# Designing a minibinder against a DUF4031 domain-containing protein

The target is a DUF4031 domain-containing protein from Kribbella.

Target sequence: MTVYVDDMRRQVRPGSERWSHLFATTTRELDEFAAMLGQARDLIEDEGGVHEHYLISDAERRIALACGAVNLSYPRGVALLLATRRRRVTPAADKENGR

Starting binder: QFPGEPPESLLPLLLRFLRVATGGAGEKSEELQARVVLREWKSKAFRKVAKKAEKKAKKVSDKADAEAIVLEAMIRRLVKAVRKERAKEAQ

Folding the sequences together gives this model.
């Protein structure tokens, strides 16, 4: 099982929650890990797609890393992960960069 | 204020985190994890780690962050202990 967290830690305004992304190799692994963190299944974003993730708080990110999640730099490390996923999700269409 | 056994609400949570963090399935893996948690809970080393984390957590105003600081310290210590125990049993 490989689960990733990034370090985006985006804050909309001072004092608000900081948000990062939780990714995994498979949807099953992502859902199981997110459930452990207390995330409801319907909070998943882009399910089945290239950017499939959950948004996680700094508290959740801390727990995820303690449980073995791999840190990805934002945005470069995330971009590399997503590029690999783009090939896997649309293998026949990878070569048709026309659009 | 460390009771002799983990609080009943905390033990299932720690075991859930350890299952994810250290992997392994089945009764033997779960028994090993539970044995390690109970042993570590009684140890002076673990209590020192938890006490230090609690002191750090008191400096943080966000309750979720404060709780996560303590849990993180416990999880990291327990993950190391589980991995060490598995390595010994694999020999």
């Amino acid at each position: 099982m490989t689960v990733y967290v990034d370090d985006m830690r985006r804050q909309v305004r001072p004092g608000s929650e900081r948000w990062s992304h939780l990714f995994a190799t498979t949807t099953r692994e992502l859902d199981e890990f997110a459930a452990m963190l207390g995330q409801a299944r319907d909070l998943i974003e882009d399910e089945g797609g290239v950017h499939e993730h959950y948004l996680i708080s700094d508290a959740e990110r801390r727990i995820a890393l303690a449980c073995g999640a791999v840190n990805l730099s934002y945005p470069r490390g995330v971009a590399l992960l997503l590029a690999t996923r783009r090939r896997r999700v649309t293998p026949a269409a990878d070569k048709e960069n026309g659009r | 204020q460390f009771p002799g056994e983990p609080p009943e609400s905390l033990l299932p949570l720690l075991l859930r985190f350890l299952r994810v963090a250290t992997g392994g399935a089945g009764e033997k893996s779960e028994e090993l994890q539970a044995r390690v948690v109970l042993r570590e809970w009684k140890s002076k080393a673990f209590r020192k780690v938890a006490k230090k984390a609690e002191k750090k957590a008191k400096k943080v105003s966000d309750k979720a962050d404060a709780e996560a600081i303590v849990l993180e310290a416990m999880i990291r210590r327990l993950v190391k202990a589980v991995r060490k125990e598995r390595a010994k049993e694999a020999q």

All structures and binding effects here are computed, not measured.

## Step 1: R16Q and E72D

Binder R16, in helix 1, rests against target M36. Binder E72, in helix 4, touches target A66 and forms a salt bridge with R62. Will R16Q and E72D let the binder engage more strongly?

Result: No, predicted engagement is far weaker, and no reliable binding pose emerges. Shorter side chains may fall short of M36 and R62.

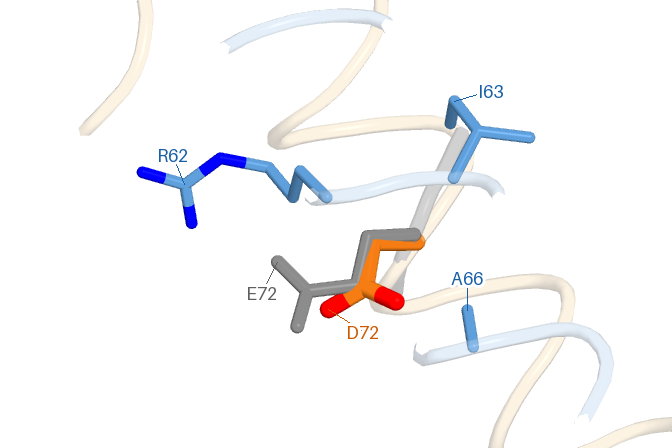
E72D overlaid on the earlier pose, with the old side chain gray, the new one orange, and target R62, I63 and A66 blue. In every panel, a dashed line is a polar contact in that particular model; only those that persist from model to model count as bonds in the text.

## Step 2: A21V and A68V

Binder A21, in helix 1, meets target C67, while A68, in helix 4, meets target A59 and I63. What do two valines do to affinity?

Result: They sharply lower predicted affinity, leaving the binder's placement uncertain. One or both sites may lack room for a branched side chain.

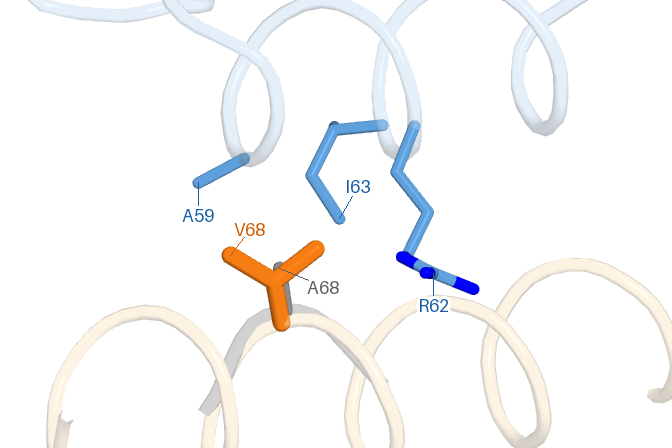
A68V overlaid on the earlier pose, beside target A59, R62 and I63.

## Step 3: A68F and E72I

A68F puts a ring where alanine meets target A59 and I63, and E72I removes the charge paired with target R62. What consequence do you predict?

Result: Probably much weaker engagement. No convincing complex forms, perhaps through crowding or loss of the salt bridge.

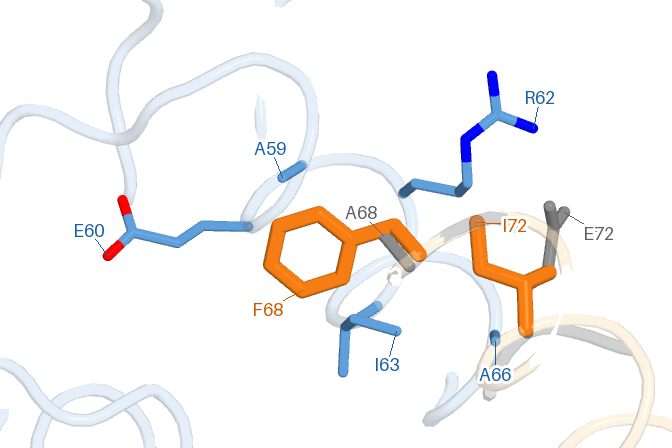
A68F and E72I on the earlier pose, near target A59, R62 and I63.

## Step 4: E72L and R76Y

Binder E72 pairs with target R62, and R76, a turn along helix 4, touches target A66. What happens to binding with uncharged leucine and tyrosine here?

Result: It likely drops steeply, with no dependable pose. Extra hydrophobic surface may be a poor substitute for charge pairing.

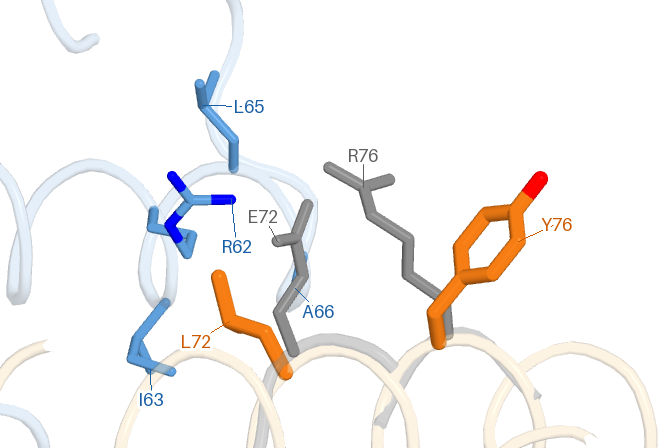
E72L and R76Y on the earlier pose, near target R62, L65 and A66.

## Step 5: R77Y and V79T

In binder helix 4, R77 has no lasting target contact, and V79 only grazes target A66. Do R77Y and V79T reduce affinity?

Result: No, they raise predicted affinity, and this becomes the working design. Neither new residue holds a target contact. Elsewhere, binder A68 gains contact with target R62, and binder D65 hydrogen-bonds to the target's A59 backbone, though it also nears the like-charged target D58. A subtle reseating may explain the gain.

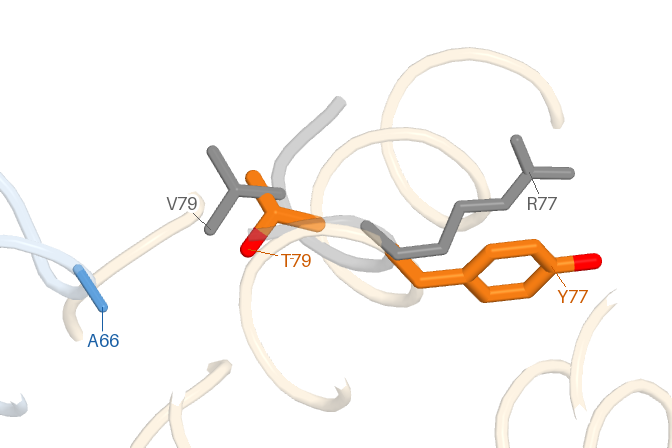
V79T and R77Y, with target A66.

## Step 6: A34E and M74F

Neither binder A34, in helix 2, nor M74, in helix 4, consistently touches the target. Should we expect A34E and M74F to boost binding?

Result: Yes, a boost is likely, and both join the working design. Neither new side chain steadily reaches the target, so contacts do not explain the improvement.

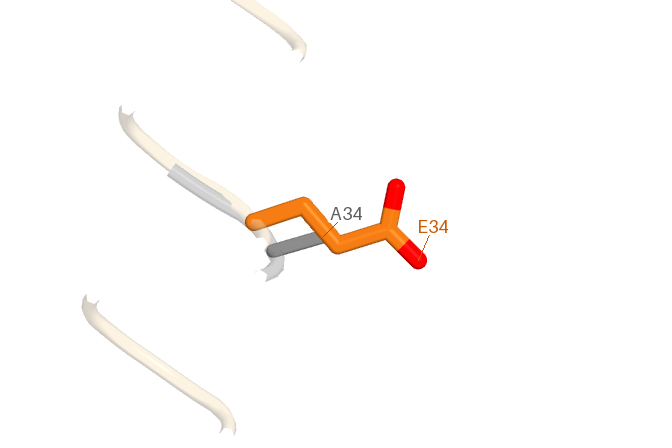
A34E, with no target residue close enough to draw.

## Step 7: R16L and I75L

Binder R16 lies against target M36 and now hydrogen-bonds to its backbone. Binder I75, in helix 4, nestles among target I63, A66 and C67. Will two leucines engage more strongly?

Result: No, modelled engagement is much weaker, without a settled pose. Leucine's side chain cannot donate that hydrogen bond, and its branching may fit poorly at 75.

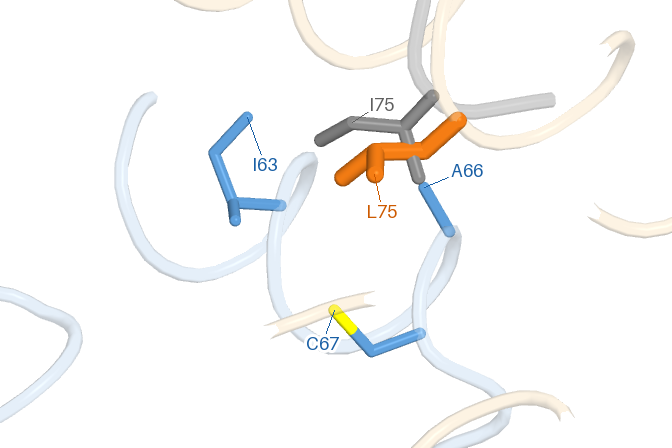
I75L beside target I63, A66 and C67.

## Step 8: A21K and R76H

Binder A21 touches target C67, and R76 touches target A66. What do A21K and R76H do to affinity?

Result: They greatly lower computed affinity, and the binder cannot be placed reliably. A long, charged lysine may not fit against C67, though histidine could also contribute.

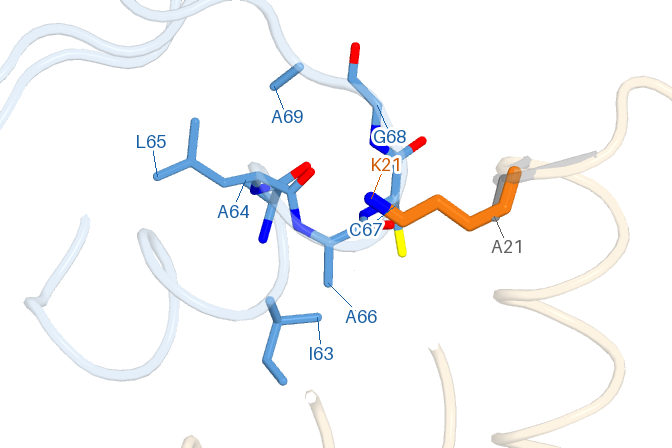
A21K on the earlier pose, near target I63, A66 and C67.

## Step 9: F17M and A21L

In binder helix 1, F17 spans target M36, I63 and C67, with A21 also against C67. What do you predict for F17M with A21L?

Result: Probably far weaker engagement, with no clear docking arrangement. Methionine may cover the patch less well than a flat ring, or leucine may crowd it.

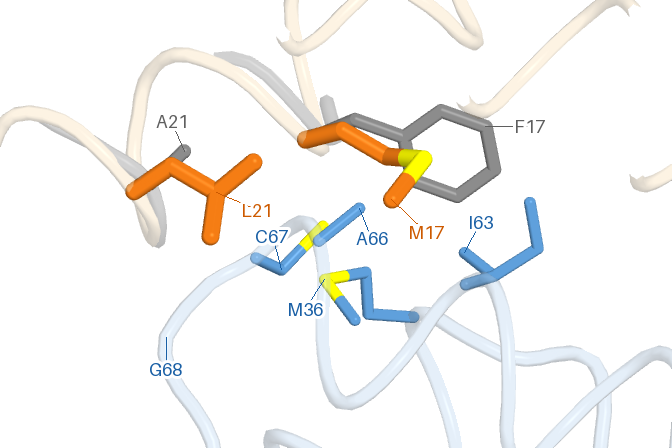
F17M and A21L on the earlier pose, near target M36, I63 and C67.

## Step 10: A68E and L71V

In binder helix 4, A68 meets target A59, R62 and I63, and L71 leans on that same I63. What happens to binding in the A68E, L71V variant?

Result: It likely falls sharply, and the pose is unresolved. Burying glutamate may cost more than nearby R62 repays, while valine may not reach I63.

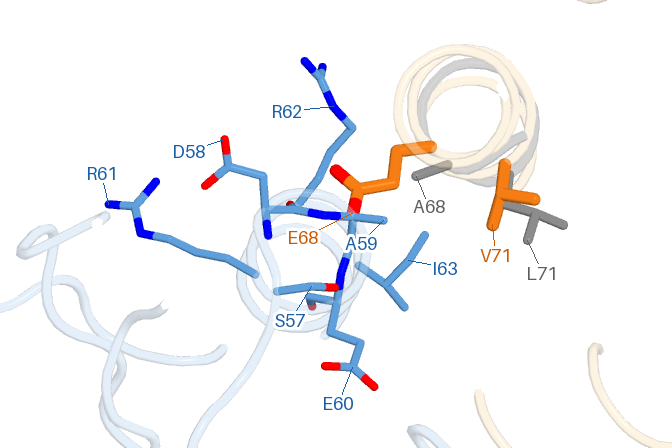
A68E and L71V on the earlier pose, near target A59, R62 and I63.

## Step 11: F2L and F17Y

Binder F2 sits in a loop without stable target contact, while F17 covers target M36, I63 and C67. Do F2L and F17Y reduce affinity?

Result: No, predicted affinity rises, and both enter the working design. Y17 keeps the same partners, and L2 gains none. Tyrosine apparently preserves the ring's fit, but the contacts reveal neither the reason for the gain nor which mutation supplies it.

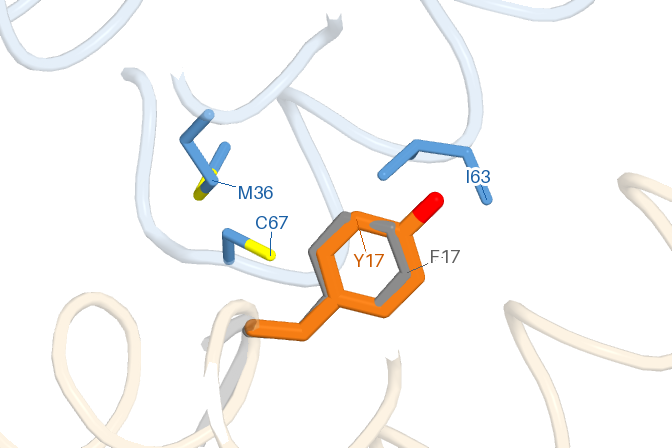
F17Y beside target M36, I63 and C67.

## Step 12: Y17W and I75M

Binder Y17 and I75 both press on target I63 and C67. Should we expect a boost from Y17W and I75M?

Result: No, expect a large decline, with no trustworthy pose. Tryptophan may be too bulky for this shared patch, or flexible methionine may pack less snugly.

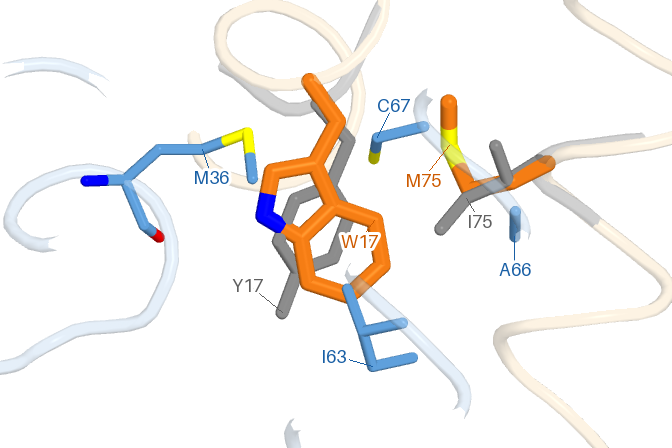
Y17W and I75M on the earlier pose, near target M36, I63, A66 and C67.

## Step 13: R16K and I75L

Binder R16 hydrogen-bonds to the target's M36 backbone, and I75 contacts target I63, A66 and C67. Will R16K with I75L strengthen engagement?

Result: No, predicted engagement weakens. K16 retains the packing and hydrogen bond, but L75 loses C67, a plausible cause. The decline is milder than with R16L and I75L, suggesting that a positive hydrogen-bond donor helps at 16, although the working design has changed in between.

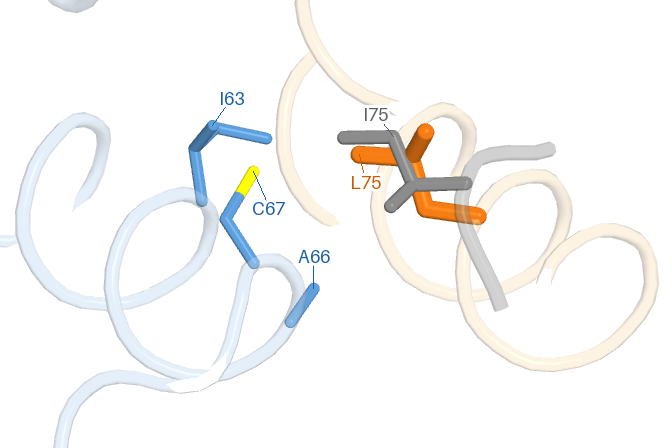
I75L with target I63, A66 and C67.

## Step 14: I69P and R76E

In binder helix 4, I69 lies against target R62, and R76 against target A66. What do I69P and R76E do to affinity?

Result: They lower predicted affinity severely, leaving no well-defined complex. Proline may disrupt the helix, though its effect cannot be separated from the charge reversal.

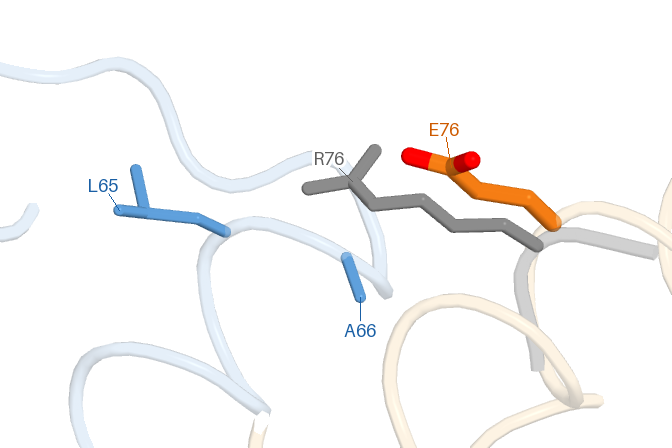
R76E beside target L65 and A66.

## Step 15: V20H and E72K

Binder V20, in helix 1, touches target F33 and M36, while E72 pairs with target R62. What would you predict for V20H and E72K?

Result: Probably much weaker engagement, with the pose in doubt. Lysine may repel R62, and polar histidine may suit the hydrophobic patch poorly.

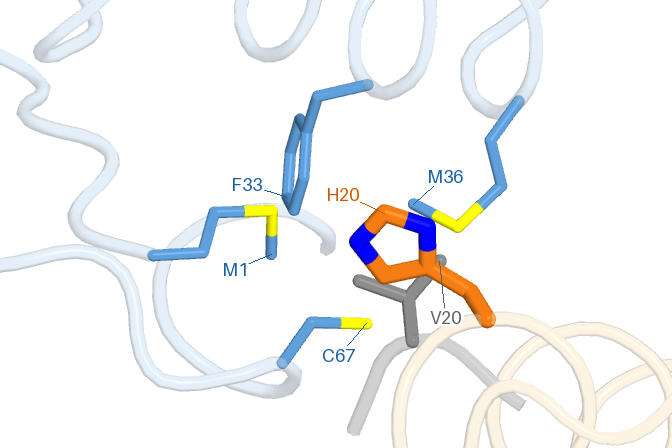
V20H among target M1, F33, M36 and C67.

## Step 16: L71E and E72M

Binder L71 contacts target I63, and E72 contacts target R62 and A66. What happens to binding when L71E and E72M shift the negative charge by one position?

Result: It likely plummets, and no credible pose remains. The swap plausibly puts charge against hydrophobic I63 while depriving R62 of its partner.

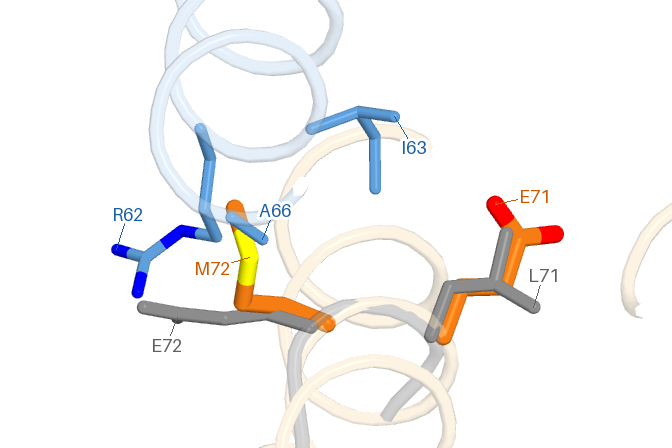
E72M and L71E on the earlier pose, near target R62, I63 and A66.

## Step 17: Y17H and I69V

Binder Y17 covers target M36, I63 and C67, and I69 touches target R62. Do Y17H and I69V reduce affinity?

Result: Yes, predicted affinity drops greatly. Both residues keep their partners, so contacts alone do not explain it. Smaller side chains and a more polar ring may bury the surface less effectively.

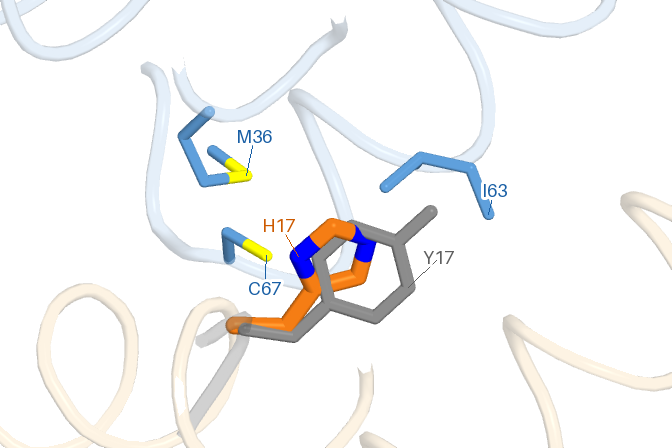
Y17H beside target M36, I63 and C67.

## The final design and what the target wants

The best design carries F2L, F17Y, A34E, M74F, R77Y and V79T. It is predicted to bind far better than the starting binder, with a confidently modelled interface.

Final sequence: QLPGEPPESLLPLLLRYLRVATGGAGEKSEELQERVVLREWKSKAFRKVAKKAEKKAKKVSDKADAEAIVLEAFIRYLTKAVRKERAKEAQ

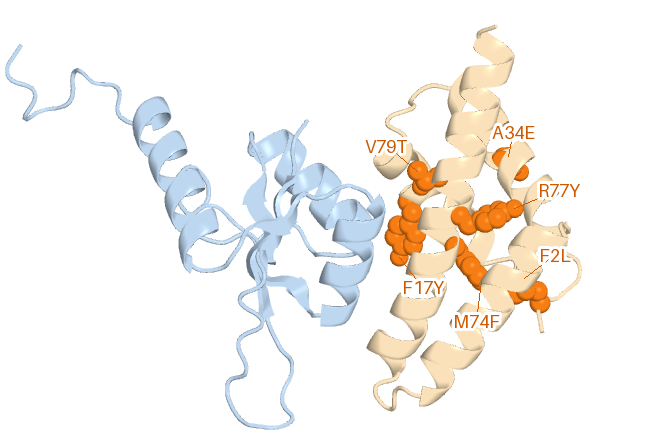
The final complex, with the target pale blue, the binder pale orange, and side chains changed from the start as orange spheres.

The predictions favor binder helices 1 and 4 fitting closely over the target's hydrophobic F33, M36, I63, A66 and C67. On helix 1, that means a hydrogen-bonding arginine at 16, tyrosine or phenylalanine at 17, valine at 20 and a small alanine at 21. On helix 4, it means a small A68, hydrophobic I69, L71 and I75, a glutamate at 72 to pair with target R62, and R76 against target A66.

They disfavor variants that enlarge binder positions 21 or 68, replace E72, put polar groups on the hydrophobic face, or introduce proline into helix 4. Because the mutations come in pairs, these individual preferences remain inferences. The predicted gains come from preserving the contact face, apart from the conservative F17Y, while changing residues at its edge or away from it.